The starting design is a 118-residue nanobody, modelled against the N-terminal Rossmann domain of ketol-acid reductoisomerase from rice chloroplasts. No laboratory measurement is involved: the structures and the effect of every replacement are computed.

Target sequence: VRGGRNLFPLLPEAFKGIKQIGVIGWGSQGPAQAQNLRDSLAEAKSDIVVKIGLRKGSKSFDEARAAGFTEESGTLGDIWETVSGSDLVLLLISDAAQADNYEKIFSHMKPNSILGLSHGFLLGHLQSAGLDFPKNISVIAVCPKGMGPSVRRLYVQGKEINGAGINSSFAVHQDVDGRATDVALGWSVALGSPFTFAT

Starting nanobody: QVQLVQSGGGLVQAGGSLRLSCAASVRSFIYLDLGWYRQAPGKQRELVADIKHDGSTKYADSGKGRFTISRDNAKNTVYLQMNRLKPEDTAVYYCHARNVILPSEEAWGQGTQVTVSS

Co-folded model of the target and the binder:
């Protein structure tokens, strides 16, 4: 099988230099991606932390806790501390929230960290305004070809059925240190994608 | 786009050694399964050795015990160390790469002549 669980042992090398992955948001994609990443990293015997970042007062804190992401374990916190602490930041908030908050998100990102997007909204938004991403971060996209609940359901099914899982597409917009493709493909593998396609 | 550029090869006396190198120009090397093949005049191209993305190796019987495949992920390079060479090892040697998660990314190197004189 191309892609999927047989490639999980590559995740430590694919994610070299990443100690924390921040999953920002708990909407349609956040729950599936966070749980898939956590499970795949655990199977790979990686100590990389998957941490959920949510707005203060968000009702989604209870849902994230129910899925096992907690403040006490260092896997749940507010957006800003999560972005500041992460080497890979997966921006899974709504398009409107991205448009409203991208400047603050960029200002909290560590130099040489990686921004991950699951569709092209923010790139298009910045381009239409004559703007671009900060030059000191990498920018990648991995787009699962299905709705969030299906991304989780098919991942779980992939433990038993060869070829199960949602395929993904990927792109690299900006690569500051040569890691961007390795990380994008690692993200796709960790989501349970049996195949990945360049866009 | 995977591009493979081979180096090494040439003329060597029986019993000698050569190391073949294949440098990859690729978006991501760690996801490649890599191999060396050879083709003697009038014969079909045959596997000599492969090394998978997880580091596991396989060798054809003709070179087992004499040939060693290795990879250096930091240099995007795969090697074939050939020891105790025999005249029947004379062939054009090709490196091959296939990406295990990007199904359309596959390439062959340009080939290098290895000639073993008796």
């Amino acid at each position: 099988v191309r892609g999927g669980r047989n490639l999980f042992p590559l995740l430590p090398e694919a994610f070299k230099g990443i100690k924390q992955i921040g999953v920002i948001g708990w909407g349609s994609q956040g729950p599936a991606q966070a749980q898939n990443l956590r499970d795949s990293l655990a199977e790979a015997k990686s100590d990389i932390v998957v941490k959920i970042g949510l707005r203060k007062g968000s009702k989604s804190f209870d849902e994230a806790r129910a899925a096992g992401f907690t403040e006490e374990s260092g896997t749940l916190g507010d957006i800003w501390e999560t972005v500041s602490g992460s080497d890979l930041v997966l921006l899974l908030i709504s398009d409107a929230a991205q448009a409203d908050n991208y400047e603050k998100i960029f200002s909290h990102m560590k130099p040489n960290s990686i921004l991950g997007l699951s569709h092209g909204f923010l790139l298009g938004h910045l381009q239409s305004a004559g703007l671009d991403f900060p030059k000191n971060i990498s920018v990648i996209a991995v787009c699962p070809k299905g709705m969030g609940p299906s991304v989780r359901r098919l991942y779980v099914q992939g433990k038993e059925i060869n070829g199960a899982g949602i395929n993904s597409s990927f792109a690299v917009h900006q690569d500051v240190d040569g890691r961007a493709t390795d990380v994008a493909l690692g993200w796709s593998v960790a989501l349970g994608s049996p195949f990945t396609f360049a866009t | 786009q995977v591009q493979l550029v081979q180096s090494g090869g040439g003329l060597v006396q029986a019993g000698g050694s050569l190391r073949l190198s294949c440098a990859a120009s690729v978006r991501s090397f760690i996801y490649l399964d890599l191999g060396w093949y050879r083709q003697a005049p009038g014969k079909q191209r045959e596997l000599v050795a492969d090394i998978k993305h997880d580091g596991s190796t396989k060798y054809a019987d003709s070179g087992k015990g004499r040939f060693t495949i290795s990879r250096d992920n930091a240099k995007n390079t795969v090697y074939l160390q050939m020891n105790r060479l025999k005249p029947e090892d004379t062939a054009v040697y090709y490196c091959h790469a296939r990406n295990v998660i990007l199904p359309s990314e596959e390439a062959w190197g340009q080939g290098t002549q290895v000639t073993v004189s008796s």

Residues are numbered sequentially along each chain, without an antibody numbering scheme. The nanobody's CDR1 lies across two target helices, one carrying Leu10, Glu13 and Ala14, the other Thr181, Asp182 and Leu185. From CDR2, His53 rests against the target's Leu7 and Leu10. CDR3 covers a hydrophobic patch and forms a backbone hydrogen bond with Thr196, on a target strand. Each variant is compared with the best design so far, called the parent sequence.

## Variant 1: S28E/P103N

In CDR1, Ser28 touches the target's Thr181 and hydrogen bonds to Asp182. In CDR3, Pro103 lies against the target's Phe195 and Phe197. S28E/P103N likely disfavors complex formation, by a large predicted margin.

No reliable binding arrangement emerges. Glutamate would bring negative charge next to Asp182, and asparagine would offer a polar group to aromatic rings, so either could be responsible.

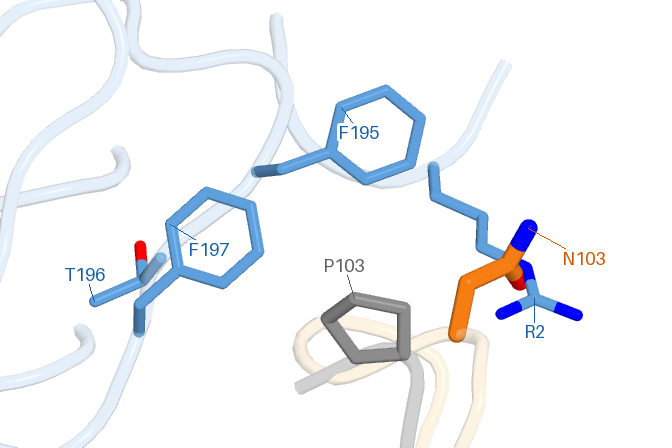
P103N laid onto the parent's pose near target Phe195, Thr196 and Phe197, with the old side chain gray, the new one orange and target residues blue. Here and below, any dashes link polar atoms that lie close in one sampled model; the text counts only contacts that most of the models share.

## Variant 2: R27Y/L102W

The binder's Arg27 leans on target Thr181, while Leu102 nestles against target Phe170, Leu185 and Thr196. Against the target, the R27Y/L102W form is predicted to perform far worse than the parent sequence.

Its placement is too uncertain to read contacts from. Tryptophan may be too bulky for the space leucine fills, though tyrosine could also contribute.

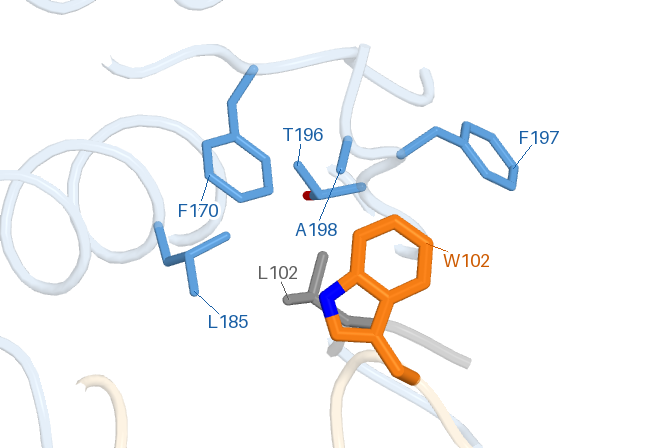
L102W beside target Phe170, Leu185 and Thr196.

## Variant 3: R98W/L102D

Arg98 in CDR3 sits near a like charge, the target's Arg2, and Leu102 covers target Phe170 and Leu185. The prediction marks R98W/L102D as probably a much worse binder.

The nanobody finds no dependable position. Burying aspartate against nonpolar side chains is costly and could outweigh any relief from separating the positive charges.

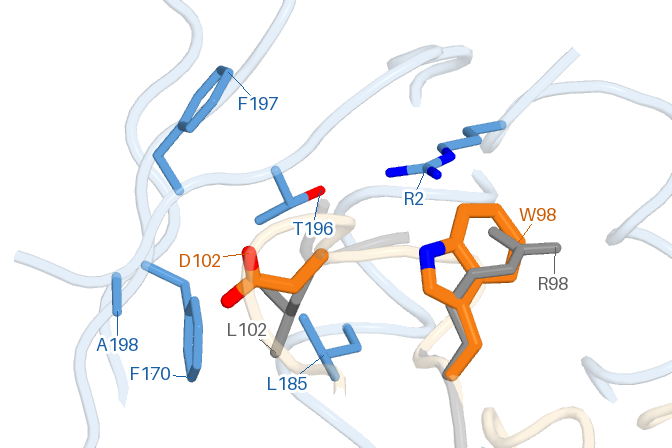
R98W/L102D laid onto the parent's pose, with target Arg2, Phe170 and Leu185.

## Variant 4: R98E/V100H

Here Arg98, near the target's Arg2, changes along with Val100, which touches target Leu7 and shares a backbone hydrogen bond with Gly3. R98E/V100H is predicted to strongly disfavor complex formation.

The modelled complex is unreliable, even though glutamate should complement Arg2. Histidine may fit poorly beside Leu7, or losing the arginine may unsettle CDR3.

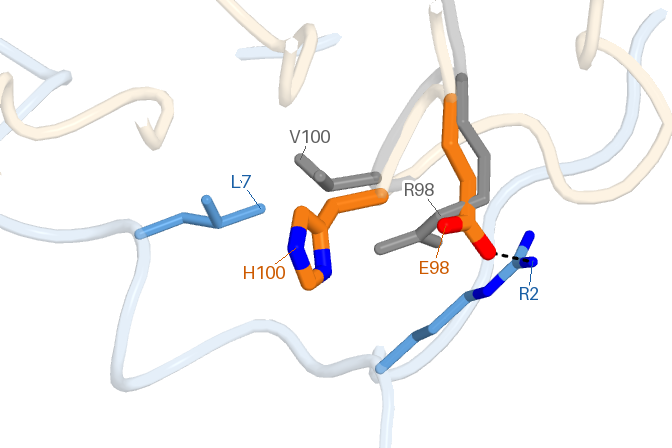
R98E/V100H near target Arg2 and Leu7.

## Variant 5: R27G/L102M

The binder gives up Arg27, on target Thr181, and Leu102, on target Phe170, Leu185 and Thr196. The R27G/L102M form is expected to perform on a par with the parent sequence, which stays in place.

Met102 keeps Phe170 and Leu185 and reaches Ala198 instead of Thr196, suggesting that a flexible nonpolar chain can stand in for leucine. Gly27 makes a backbone hydrogen bond with target Asp182. The binder's Ser28 loses its bond to that aspartate while Tyr31 gains contact with it, so these shifts may cancel.

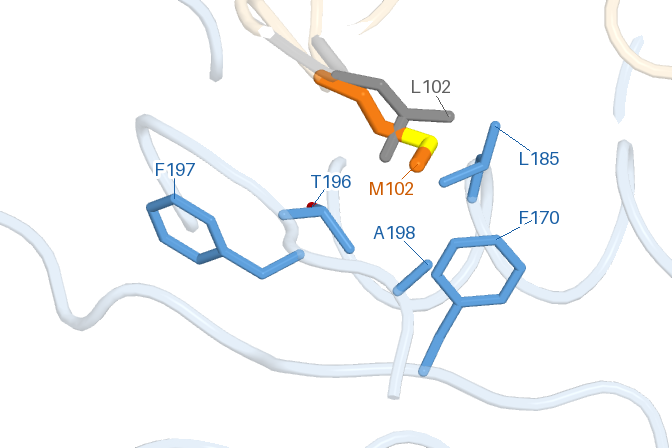
L102M among target Phe170, Leu185, Thr196 and Ala198.

## Variant 6: H53F/I101V

The binder's His53 touches target Leu7 and Leu10. Ile101 contacts target Leu7, Leu185, Val189, Phe195 and Thr196, and makes the backbone hydrogen bond to Thr196. By prediction, H53F/I101V is probably a better binder, and it becomes the parent sequence.

Phe53 meets the same leucines, which plausibly prefer its nonpolar ring to histidine's polar one. Val101 retains just Leu185, Val189 and the backbone bond, and the binder's Tyr31 now also rests on target Asp182. The replacements arrive together, so neither can claim the gain.

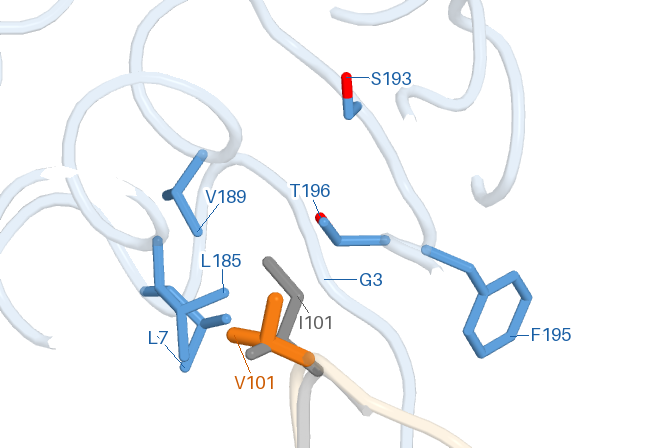
I101V with target Leu7, Leu185, Val189, Phe195 and Thr196.

## Variant 7: S28L/R98K

Ser28 still sits at target Thr181 and hydrogen bonds to Asp182, while Arg98 has no consistent partner on the target in this parent. S28L/R98K likely works heavily against complex formation in the prediction.

No trustworthy pose results. Lysine preserves the positive charge, so suspicion falls more on leucine, which may crowd the target helix.

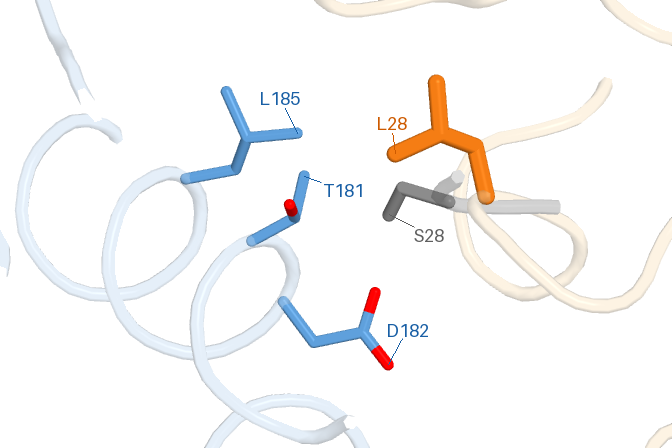
S28L next to target Thr181, Asp182 and Leu185.

## Variant 8: S28G/L102I

This variant replaces Ser28, with its hydrogen bond to target Asp182, and Leu102, with its contacts to target Phe170, Leu185 and Thr196. The S28G/L102I form is predicted to outperform the parent sequence, and both replacements carry forward.

Gly28 only grazes Thr181 and Asp182, so the serine's bond appears dispensable. Ile102 holds Phe170 and Leu185 but lets go of Thr196. The contacts alone do not explain the gain; glycine may let CDR1 settle more easily, or isoleucine's branching may steady CDR3.

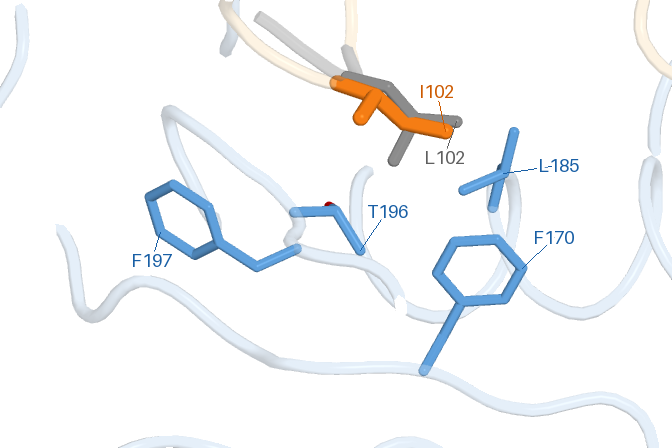
L102I beside target Phe170, Leu185, Thr196 and Phe197.

## Variant 9: I30Y/I102L

Ile30 in CDR1 fits among the target's Glu13, Ala14 and Asp182, and Ile102 covers target Phe170 and Leu185. I30Y/I102L comes out of the calculation as probably a far weaker binder.

Its docking is unresolved. Leucine at 102 worked in earlier parents, which points toward Tyr30, whose ring may not fit between the target helices.

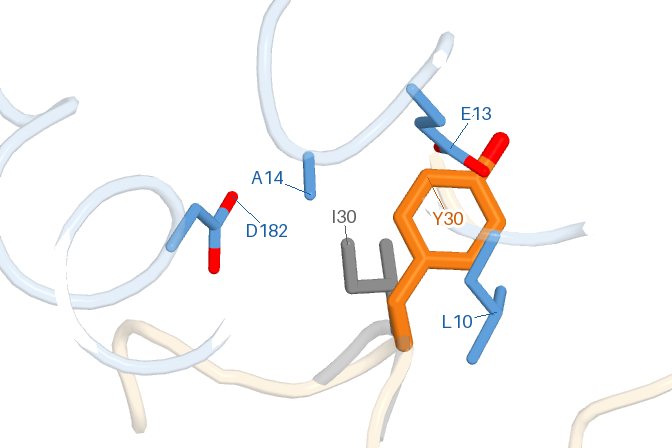
I30Y laid onto the parent's pose, near target Leu10, Glu13, Ala14 and Asp182.

## Variant 10: F53M/P103F

In the current parent, Phe53 touches target Asn6, Leu7 and Leu10, and Pro103 meets target Phe195 and Phe197. F53M/P103F is predicted to disfavor complex formation.

Met53 keeps the leucines but loses Asn6. Phe103 keeps both aromatic neighbors and adds a backbone hydrogen bond with target Thr196. That bond may not make up for losing a flat ring at 53 or proline's rigidity at 103.

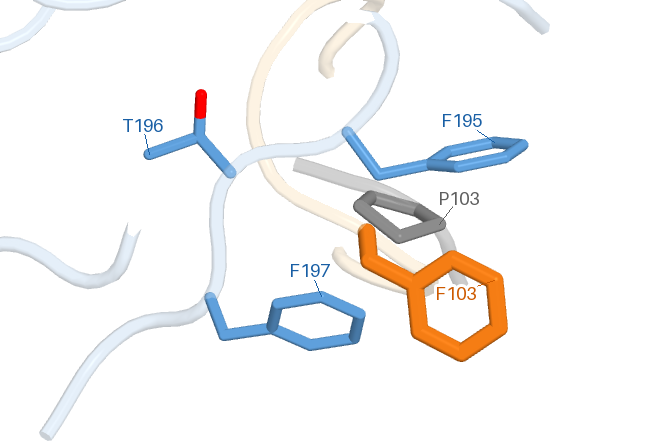
P103F against target Phe195, Thr196 and Phe197.

## Variant 11: R27H/G28P

The binder's Arg27 now lies along target Gly178 and Thr181, while Gly28 brushes Thr181 and Asp182. Against the target, the R27H/G28P form is expected to do worse than the parent sequence.

His27 makes only faint contact with Thr181, and Pro28 skims Asp182 and Leu185. The binder's Ile30 also loses target Asp182. Proline's restricted backbone may reshape CDR1 and loosen its fit to the helix.

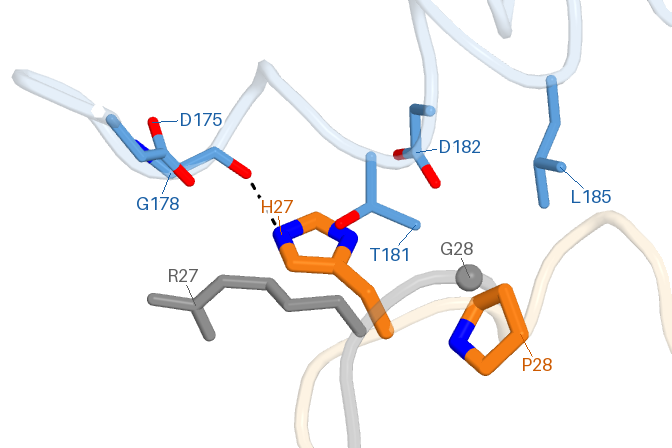
R27H/G28P near target Gly178, Thr181, Asp182 and Leu185.

## Variant 12: Y31W/V101I

Tyr31 in CDR1 contacts target Leu10, Asp182 and Leu185 and hydrogen bonds to the backbone of Asp182 and Gly186. Val101 touches target Leu185 and Val189. The computed verdict on Y31W/V101I is probably a neutral change, so the parent is retained.

Trp31 spreads to Leu7, Ala14, Gly186 and Val189 and hydrogen bonds to Asp182, but the Gly186 bond is gone. Ile101 regains Leu7 and Phe195 and keeps the backbone bond to Thr196. Broader nonpolar contact may simply offset the lost hydrogen bond.

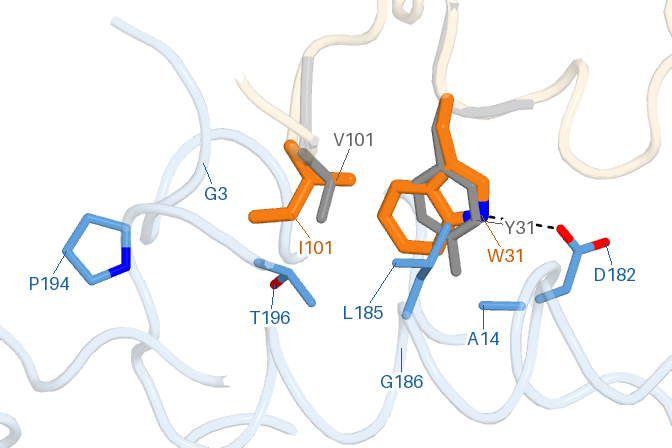
Y31W/V101I with target Ala14, Asp182, Leu185, Gly186 and Thr196.

## Variant 13: Y31N/F53K

Both binder rings beside target Leu10 are replaced: Tyr31, which also meets Asp182 and Leu185, and Phe53, which also meets Asn6 and Leu7. Y31N/F53K is predicted to sharply disfavor complex formation.

The nanobody cannot be placed with any certainty. Asparagine is probably too short to do tyrosine's job, and lysine brings a charge to a leucine surface.

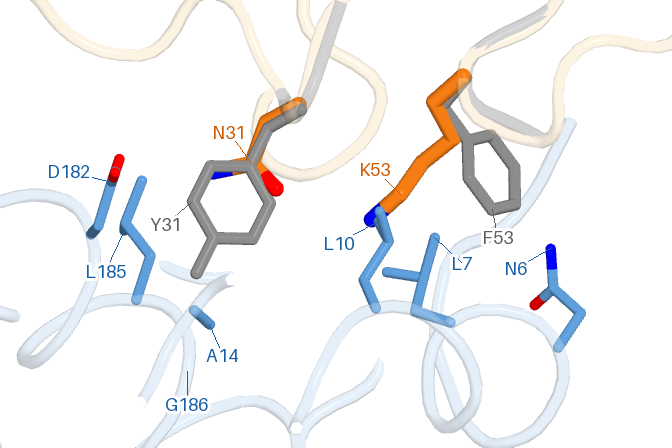
Y31N/F53K laid onto the parent's pose, with target Leu7, Leu10, Asp182 and Leu185.

## Variant 14: R27L/Y31W

This variant exchanges Arg27, along target Gly178 and Thr181, and Tyr31, bonded to the target backbone at Asp182 and Gly186. The R27L/Y31W form is predicted to perform about as well as the parent sequence, which is kept.

Leu27 scarcely reaches Thr181. Trp31 again hydrogen bonds to Asp182 and extends to Ala14 and Val189, while the binder's Val101 loses target Leu185. Tryptophan looks like a workable substitute, and Arg27's contacts seem nonessential.

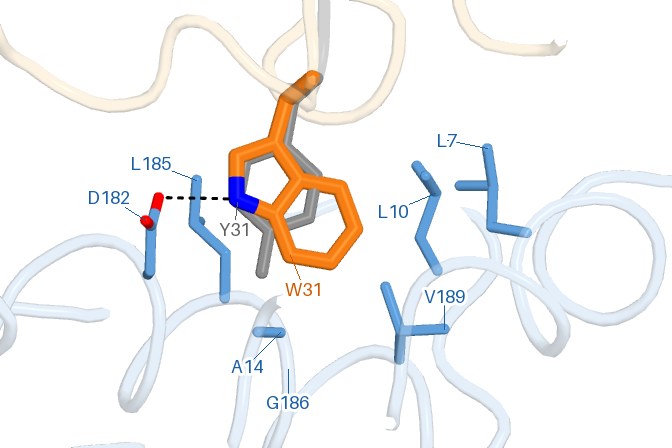
Y31W among target Leu10, Ala14, Asp182, Leu185, Gly186 and Val189.

## Variant 15: G28L/R98E

The binder's Gly28 lightly touches target Thr181 and Asp182, and Arg98 has no lasting target contact. G28L/R98E is probably a much poorer binder, according to the prediction.

Leu28 presses against Thr181, and Glu98 finds no partner. The binder's Arg27 leaves Thr181 and hydrogen bonds to the target's Gly178 backbone, while Ile30 loses Asp182. Leucine appears to push CDR1 out of position, although glutamate may add to the cost.

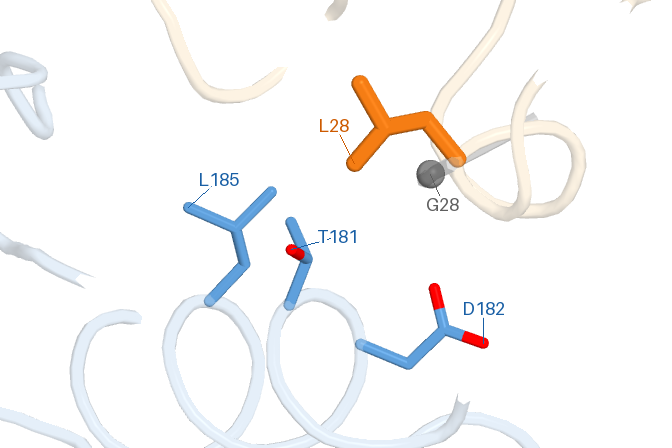
G28L beside target Thr181, Asp182 and Leu185.

## Variant 16: R27P/I30Y

Both replacements fall in CDR1, where Arg27 meets target Gly178 and Thr181, and Ile30 meets target Glu13, Ala14 and Asp182. R27P/I30Y likely disfavors complex formation, and the predicted loss is large.

As with the earlier Tyr30 variant, no convincing complex appears. That strengthens the inference of limited room at position 30, though proline could also distort the loop.

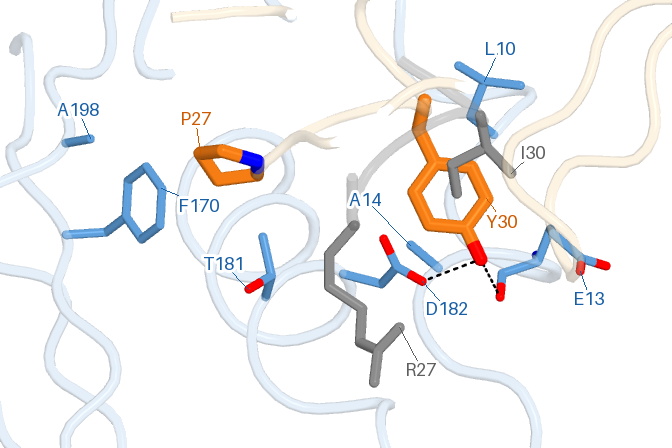
R27P/I30Y near target Glu13, Ala14, Thr181 and Asp182.

## Variant 17: Y31F/R98E

Tyr31 loses the hydroxyl available for hydrogen bonding to the target backbone at Asp182 and Gly186, and Arg98, with no regular target partner, reverses charge. The Y31F/R98E form is predicted to perform worse than the parent sequence.

Phe31 touches target Leu10, Ala14 and Leu185 without those bonds, and Glu98 remains unpaired. The binder's Gly28 gains a backbone hydrogen bond to Asp182, while Val101 loses Leu185. The missing hydroxyl is a plausible cause, but Glu98 could share the blame. Since this drop is milder than with G28L/R98E, Leu28 probably mattered there.

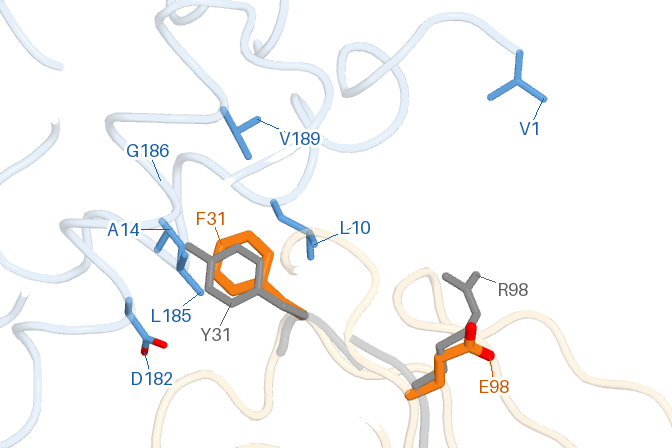
Y31F/R98E, with target Leu10, Ala14, Asp182, Leu185 and Gly186.

## What this target wants

The best design overall is variant 8, which carries S28G/H53F/I101V/L102I relative to the start. It is predicted to bind far better than the starting nanobody, with a confidently modelled interface.

Final nanobody: QVQLVQSGGGLVQAGGSLRLSCAASVRGFIYLDLGWYRQAPGKQRELVADIKFDGSTKYADSGKGRFTISRDNAKNTVYLQMNRLKPEDTAVYYCHARNVVIPSEEAWGQGTQVTVSS

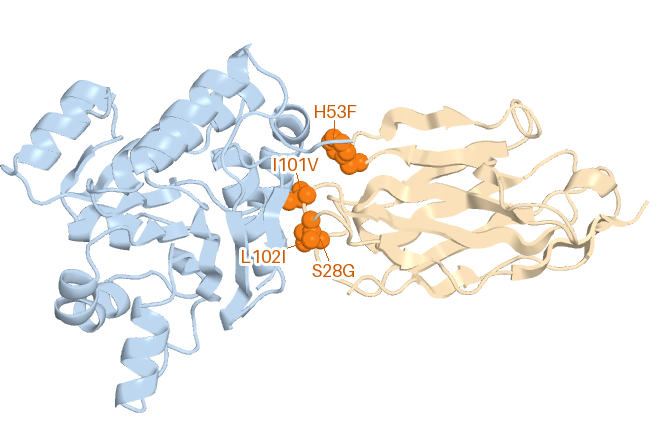
The final complex, with the target pale blue, the binder pale orange and the side chains that differ from the start as orange spheres.

In CDR1, the predictions favor an aromatic hydrogen bond donor at 31, tyrosine or tryptophan, spanning the target's Leu10, Asp182 and Leu185. They favor keeping isoleucine at 30 and a very small residue at 28. Position 27 is more forgiving, accepting glycine or leucine as well as arginine. In CDR2, they favor phenylalanine at 53, over the target's Leu7 and Leu10.

CDR3 does best with modest nonpolar side chains: valine at 100 against target Leu7, valine or isoleucine at 101 with its backbone bonded to Thr196, isoleucine at 102 on Phe170 and Leu185, and proline at 103 against Phe195 and Phe197. Arg98 is worth keeping despite its lack of steady contact, as every variant replacing it falls behind.

The predictions argue against bulk at 28, tyrosine at 30, tryptophan at 102, proline at 27 or 28, and charged or small polar residues facing the hydrophobic patches. Because every replacement is tested in a pair, these preferences for single positions remain inferences.